# Mutating a minibinder against a Kaiserbacteria cupin

The target was a Cupin 2 conserved barrel domain-containing protein from Candidatus Kaiserbacteria, possibly a single domain of it. Its binding site comprised strands bearing aliphatic and aromatic side chains, together with neighbouring loops and a helical stretch.

Target sequence: MEKHVIVRKGEISEMLASPSNPGKKMFPPFGGFEGQKSAFRLLEDTTVSNSPEIHETEGDLWLCLQGEVQFTCGGTLTEPQEVAPNEISGRAIEGSETMTLHEGDWLWIPPGVAHMHAAEKTTRLIIIKIPGLTKS

Starting 72-residue minibinder: SDFDFDSDDWEIELTPNDKVKDKDKPKDKDKPKYRMEKTLEKDGDYRKYKIKFYQGDNDEPFYKVTLTWKPN

In silico complex, binder last:
Amino acid sequence: MEKHVIVRKGEISEMLASPSNPGKKMFPPFGGFEGQKSAFRLLEDTTVSNSPEIHETEGDLWLCLQGEVQFTCGGTLTEPQEVAPNEISGRAIEGSETMTLHEGDWLWIPPGVAHMHAAEKTTRLIIIKIPGLTKS
Amino acid sequence: SDFDFDSDDWEIELTPNDKVKDKDKPKDKDKPKYRMEKTLEKDGDYRKYKIKFYQGDNDEPFYKVTLTWKPN
């Protein structure tokens, strides 16, 4: 059953209390979604550049909570490979736009849009997976 | 942007609406499959940044995200 979910600052702060290390930390939903696992994600990236990807059936709504992050969006994945149902990974992105998100900036990445991100220092990001439309 | 993760009191609401479904009839070529609307509202001392997602020409959102915070 779909539920209205509230995520509060204190819950996020508690997750981030551990020391940051180089690499990517992703925190799954905590207790907020009965029967749902993946709509809300918290990501702490330190010195990271992720692989380019496409989500075919979900959109990504990103919020930069803290720090800075560079996103590369649009264009075409090179060497695309389906690595899971409706999930495509690639080697690089050609013909894209690059932008920097700062604290408080939002970015919407529709389904089917190639993207990647990189963080030189520590950045803390929220990702909200916006579900694909249900056909009936 | 006046939102400050460290100093502001804030929360994020996720509001799905499963009752909104894709329509059977052909879509208008001039309208995207996903539409997004953003608004910034004041509610007393609080600010609300609302993001609503719509399919095609539906008038009701199928998903809403709301960031609420109190600026310093």
């Amino acid at each position: 059953m779909e539920k209205h979910v509230i995520v509060r600052k204190g819950e996020i702060s508690e997750m981030l209390a551990s020391p940051s290390n180089p690499g990517k930390k992703m925190f799954p939903p905590f207790g907020g979604f009965e029967g749902q696992k993946s709509a809300f994600r918290l990501l702490e990236d330190t010195t990271v550049s992720n692989s380019p990807e496409i989500h075919e059936t979900e959109g990504d709504l990103w919020l930069c909570l803290q720090g800075e992050v560079q996103f590369t969006c649009g264009g075409t994945l090179t060497e695309p490979q389906e690595v899971a149902p409706n999930e495509i990974s690639g080697r690089a992105i050609e013909g894209s736009e690059t932008m920097t998100l700062h604290e408080g900036d939002w970015l919407w990445i529709p389904p089917g849009v190639a993207h990647m991100h990189a963080a030189e220092k520590t950045t803390r990001l929220i990702i909200i997976k916006i579900p694909g439309l249900t056909k009936s | 942007s006046d939102f400050d993760f460290d100093s502001d009191d804030w929360e994020i609401e996720l509001t799905p609406n499963d009752k909104v479904k894709d329509k059977d009839k052909p879509k208008d070529k001039d309208k995207p499959k996903y539409r997004m609307e953003k608004t910034l509202e004041k509610d007393g001392d609080y600010r609300k940044y609302k993001i609503k997602f719509y399919q095609g020409d539906n008038d009701e959102p199928f998903y809403k995200v709301t960031l609420t915070w109190k600026p310093n």

All structures and shifts in binding described here came from computation, with none measured experimentally.

The binder's first strand paired with the target's N-terminal strand, while its other strands covered target L61, W106, W108 and I130. Each step mutated the current lead, initially the starting design. Residues below belong to the binder unless labelled as the target's.

## 1. I12Q and F53G

I12, in strand 1, shared a backbone hydrogen bond with target V7 and touched target I126. F53, in strand 3, rested against target L61, W108 and I130. Placed in the current lead, these mutations shifted predicted binding very unfavorably. No reliable complex emerged. Both removed nonpolar surface, a likely cost, although their effects could not be separated.

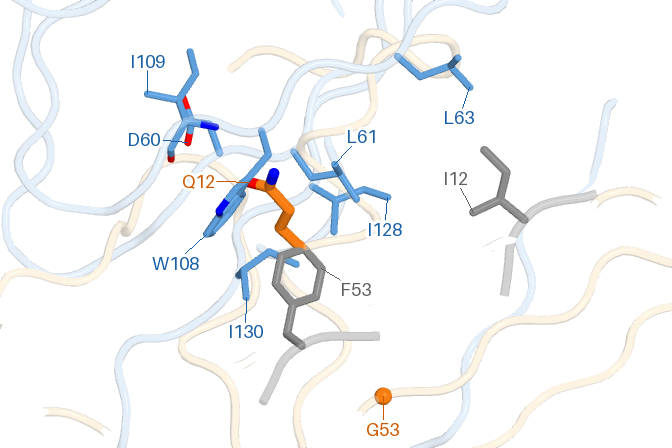
I12Q and F53G overlaid on the earlier pose near target L61, W108 and I130, with old side chains gray, new ones orange and target residues blue. In every panel, a dashed line is a polar contact in that particular model; the text goes by what most predictions agree on, which may be fewer bonds.

## 2. W10E

Loop residue W10 lay against target K9, I12 and L65, pairing its backbone with that lysine's. The computed binding verdict on W10E was strongly unfavorable. The binder could not be positioned with confidence, probably because a charged glutamate was a poor substitute for a broad ring on this largely nonpolar patch.

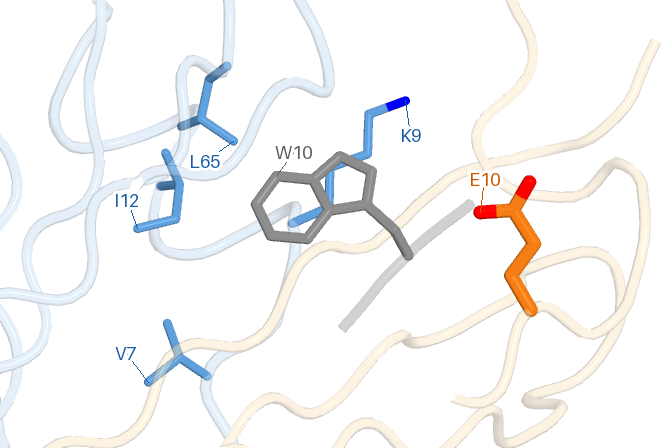
W10E overlaid on the earlier pose beside target V7, K9, I12 and L65.

## 3. W10Y and I12V

W10 covered target K9, I12 and L65, while binder I12 met target V7 and I126. Per the model, the pair probably did not alter affinity, and it was not kept. Y10 only grazed target V7 and I12, and V12 touched target F40. Retaining aromatic and branched aliphatic character may have made the smaller residues tolerable.

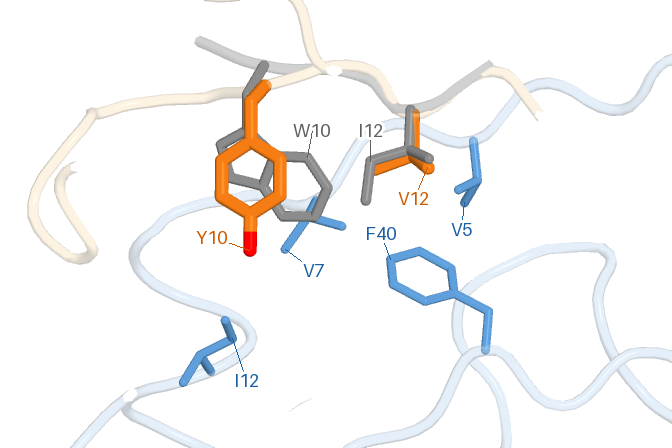
W10Y and I12V near target V7, I12 and F40, with the old binder overlaid on the new pose.

## 4. D6E and I12S

Loop residue D6 made a backbone hydrogen bond to target K9, and I12 adjoined target V7 and I126. Introducing both mutations moved predicted binding sharply for the worse. No dependable pose was found. Small, polar serine in a hydrophobic setting was a plausible cause, but D6E could have contributed.

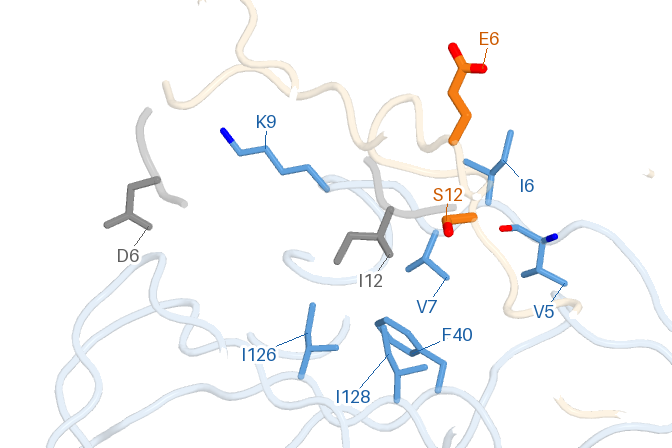
D6E and I12S overlaid on the earlier pose near target V7, K9, F40 and I126.

## 5. E13I

E13, in strand 1, lay against target H4 and I6 and hydrogen-bonded to the histidine. For E13I, the predicted binding verdict was favorable, and the variant became the current lead. I13 retained only the contact with target I6. Elsewhere, I12, P16 and K38 reached target F40, F33 and W106, respectively, although Y34 and V65 gave up contacts. Isoleucine's preference for strands and its nonpolar match to target I6 probably outweighed the lost hydrogen bond.

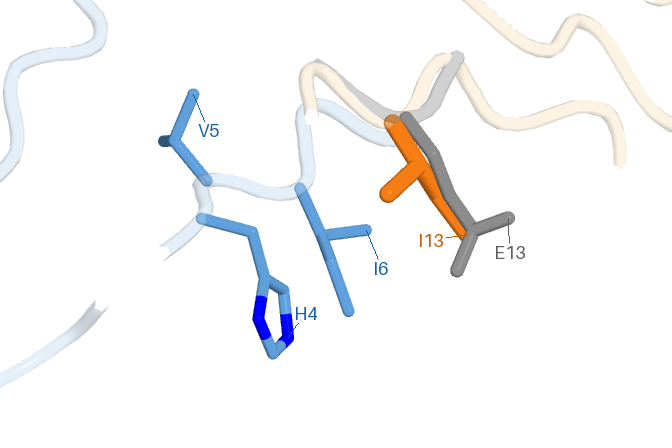
E13I beside target H4, V5 and I6.

## 6. F5V

F5, in the N-terminal loop, spanned target I12, S13, L16, L65 and Q66. According to the model, F5V probably left affinity unchanged, so the lead stood. V5 touched target L65 and E103, while F3, K38 and F62 lost some packing. The phenyl ring's wider reach seemed dispensable.

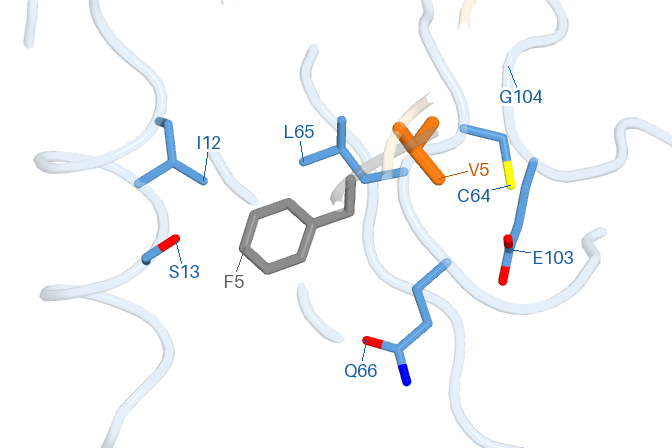
F5V among target I12, L65, Q66 and E103.

## 7. S1N

S1, at the binder's N-terminus, had no persistent contact with the target. In the current lead, S1N left predicted binding where it was and was not adopted. N1 settled against target G104 and hydrogen-bonded to its backbone. Such a bond at a presumably mobile chain end may have offered little advantage over bonding to water.

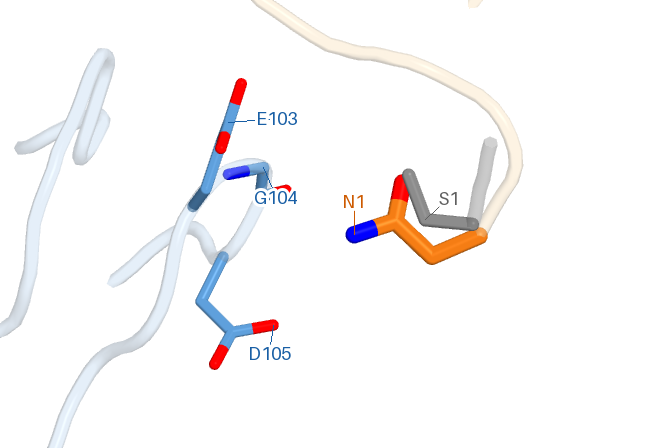
S1N near target E103, G104 and D105.

## 8. I12M and F62Y

I12 paired with target V7 and touched target F40, while F62, in strand 4, met target I130 and L133. The modelled binding verdict on this pair was unfavorable. M12 contacted target F40 and I128 but bonded to the backbone of target V5 instead, and W10 lost its backbone bond with target K9. Y62 left target I130, touching target G132 and L133 and hydrogen-bonding to the backbone of target P131. Disturbed strand pairing may have been responsible, though neither mutation was isolated.

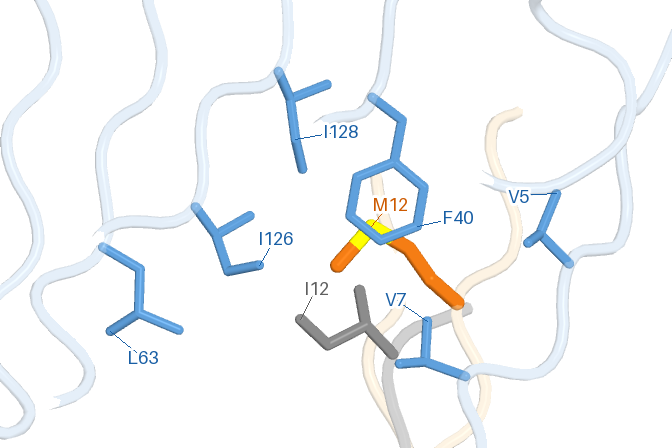
I12M among target V5, V7, F40 and I128.

## 9. F5K and Y34P

F5 covered the patch around target L16, L65 and Q66. Y34, in strand 2, touched target P111 and G132 and hydrogen-bonded to the backbone of target L133. Per the model, the mutations probably lowered affinity. K5 formed a salt bridge with target E103 but no longer reached the helical residues. P34 touched target P111 and L133 without the hydrogen bond. Reduced nonpolar coverage, or proline's poor fit in a strand, could have outweighed the new charge pair.

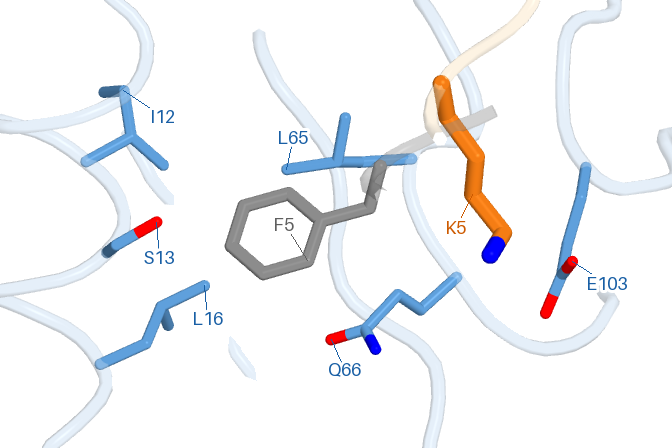
F5K near target L16, L65, Q66 and E103.

## 10. I51L and F62L

I51, in strand 3, sat against target L61 and W106, and F62 against target I130 and L133. Adding both leucines left computed binding about level, and the lead was retained. L51 kept its partners, while L62 held only target L133. Q55 gained a hydrogen bond as Y34 and Y63 lost theirs. Leucine apparently supplied enough hydrophobic surface at both positions.

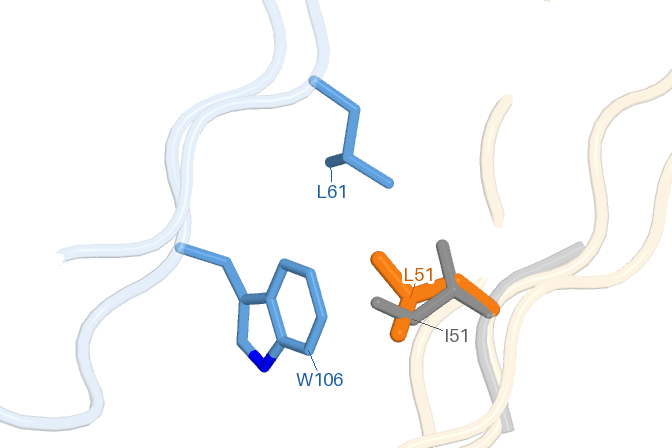
I51L beside target L61 and W106.

## 11. I12Y and L14F

In strand 1, I12 and L14 paired with the backbones of target V7 and V5, respectively. Both touched target F40, and L14 also met target V5, F33 and I128. The predicted binding verdict was heavily unfavorable. The model gave no trustworthy arrangement of the complex. Two added rings may have crowded the space between the paired strands and target F40.

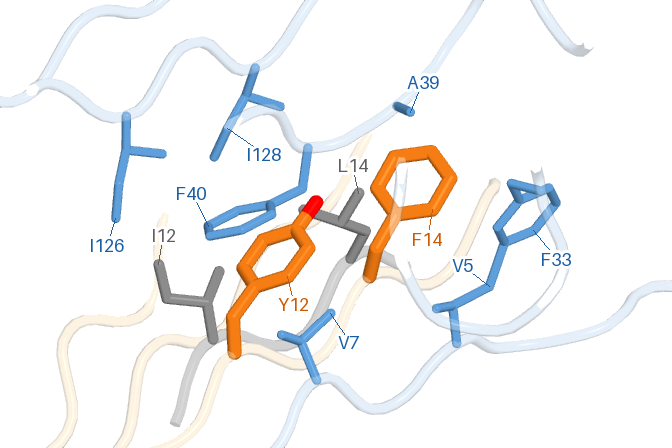
I12Y and L14F near target V5, V7, F33, F40 and I128.

## 12. I12M and P16Y

I12 adjoined target V7 and F40, and P16, further along strand 1, touched target F33. The model suggested that affinity was probably unaltered, and neither mutation was kept. M12 preserved its backbone bond but lost target F40. Y16 paired with the backbone of target K3 and contacted target F33 and P131. Replacing proline supplied a backbone NH, and the longer pairing may have offset the bonds that S7 and W10 lost with target K9.

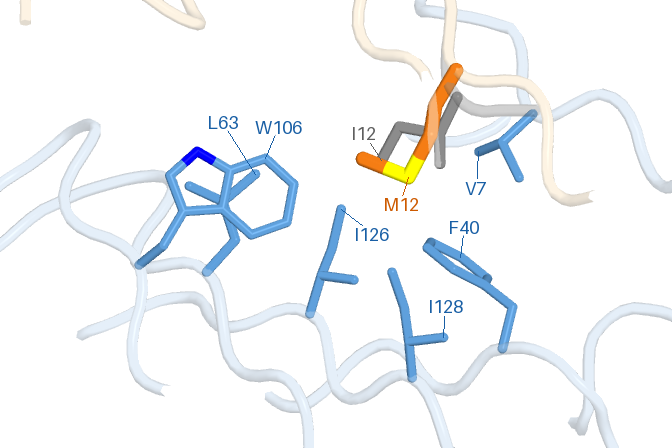
I12M near target V7, F40, L63 and I126.

## 13. F3L and F5Q

Loop residue F3 lay on target L63 and L65, while F5 stretched from the target's helix to its L65 and Q66. Placed in the current lead, the pair shifted predicted binding unfavorably. L3 only brushed the old partners. Q5 made a backbone hydrogen bond to target K9 but packed only against target Q66. Thinner hydrophobic cover around target L65 was a likely explanation.

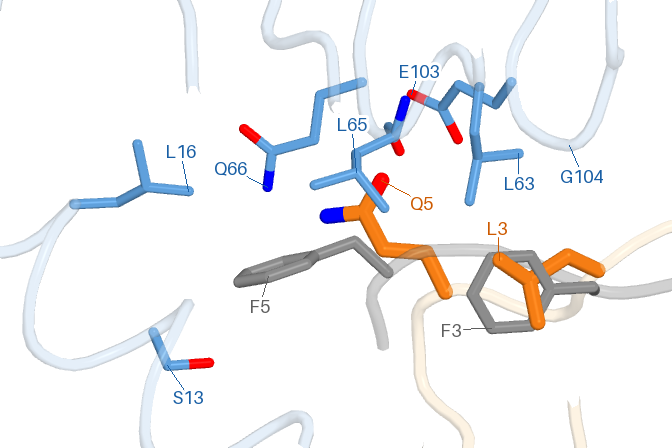
F3L and F5Q near target L16, L63, L65 and Q66.

## 14. D9E and F53V

Loop residue D9 scarcely reached target K9, whereas F53 contacted target L61, W108 and I130. Here the computed binding verdict was neutral, leaving the lead in place. E9 had no lasting contact, and V53 retained only target W108. A smaller hydrophobic residue seemed sufficient at position 53.

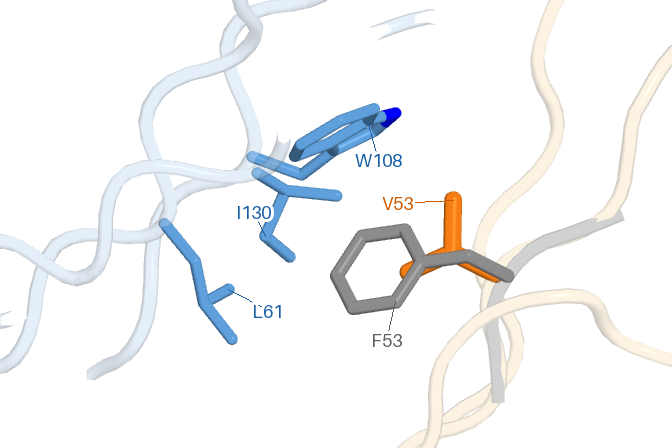
F53V beside target L61, W108 and I130.

## 15. I12T and Q55R

I12 met target V7 and F40, and Q55, in strand 3, leaned on target L133. Per the model, these mutations probably reduced affinity. T12 kept the backbone bond but lost target F40. R55 stayed on target L133 and hydrogen-bonded to the backbone of target G132, while Y63 lost its bond to target Q36. Threonine's hydroxyl may have suited the nonpolar surroundings poorly, though a cost from Q55R remained possible.

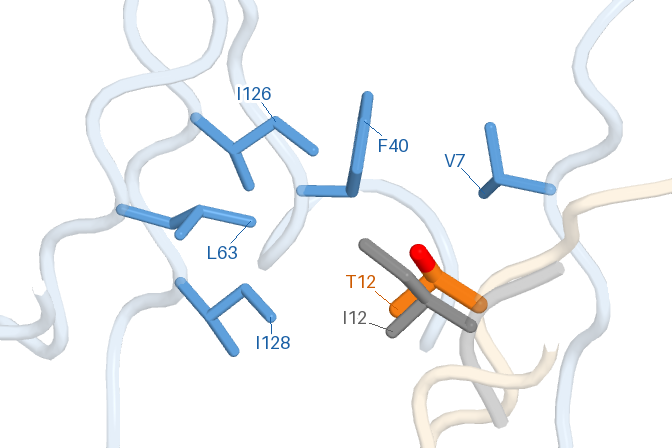
I12T among target V7, F40, I126 and I128.

## 16. F5I and P16R

F5 bridged the target's helix and its L65 and Q66, while P16 rested on target F33. Together, the mutations shifted predicted binding favorably, and both entered the current lead. I5 contacted target L65 and Q66, forming a backbone bond with the former. R16 kept target F33, hydrogen-bonded to target Q36 and paired with the backbone of target K3, despite that lysine's nearby positive charge. T15 also engaged target E2 and H4. Extended strand pairing plausibly helped, but Y16 had made the same backbone bond in step 12 without a net gain, and neither mutation could be credited alone.

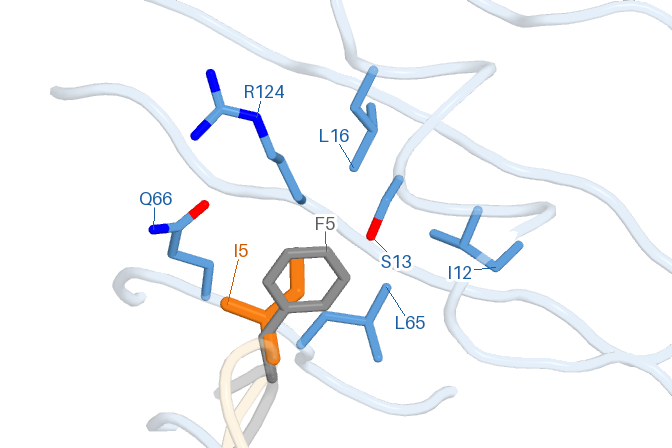
F5I near target I12, L16, L65 and Q66.

## 17. L14I and P71V

L14 paired with target V5 and touched target F33, F40 and I128. P71, in the C-terminal loop, made no sustained target contact. The predicted binding verdict was favorable, and both mutations were carried forward. I14 preserved its contacts and added packing against target V5, while V71 stayed out of the interface. D8 gained a salt bridge with target K9, and I12 moved its packing from target F40 to target V7. A beta-branched residue may have steadied strand 1, and the contacts did not explain any contribution from V71.

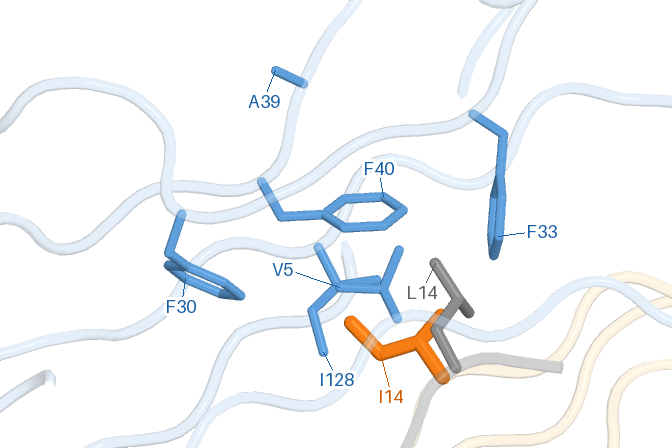
L14I among target V5, F33, F40 and I128.

## The resulting design

The best design came from step 17 and carried F5I, E13I, L14I, P16R and P71V. It was predicted to bind far better than the start, with a confidently modelled interface.

Final sequence: SDFDIDSDDWEIIITRNDKVKDKDKPKDKDKPKYRMEKTLEKDGDYRKYKIKFYQGDNDEPFYKVTLTWKVN

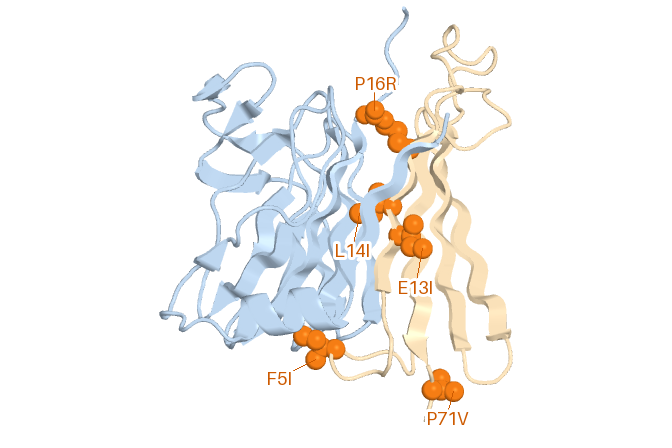
The whole final complex, with the target pale blue, the binder pale orange and side chains that differ from the start shown as orange spheres.

## What this target wanted from a binder

The predictions favored a strand paired with target K3, V5 and V7, carrying isoleucine at binder positions 12, 13 and 14. Position 13, opposite target I6, gave the only gain traced to a single mutation. Position 14 covered target V5, F33, F40 and I128, and arginine at 16 combined backbone pairing with contact to target F33.

Around that strand, the predictions favored an aromatic residue at 10 and hydrophobic residues at 3 and 5 over target L65. M36, Y49, I51, F53, V65 and L67 covered the surface around target L61, W106 and W108, while Y34, F62 and Y63 met the target's C-terminal stretch. Aliphatic replacements were tolerated at 51, 53 and 62.

The clearest thing to avoid was glutamate at 10. Variants with polar or aromatic residues at 12, lysine or glutamine at 5, phenylalanine at 14, proline at 34, glycine at 53 or tyrosine at 62 were also disfavored, although each carried a second mutation. New hydrogen bonds or salt bridges at the rim did not reliably improve predicted binding, particularly when hydrophobic contact was lost.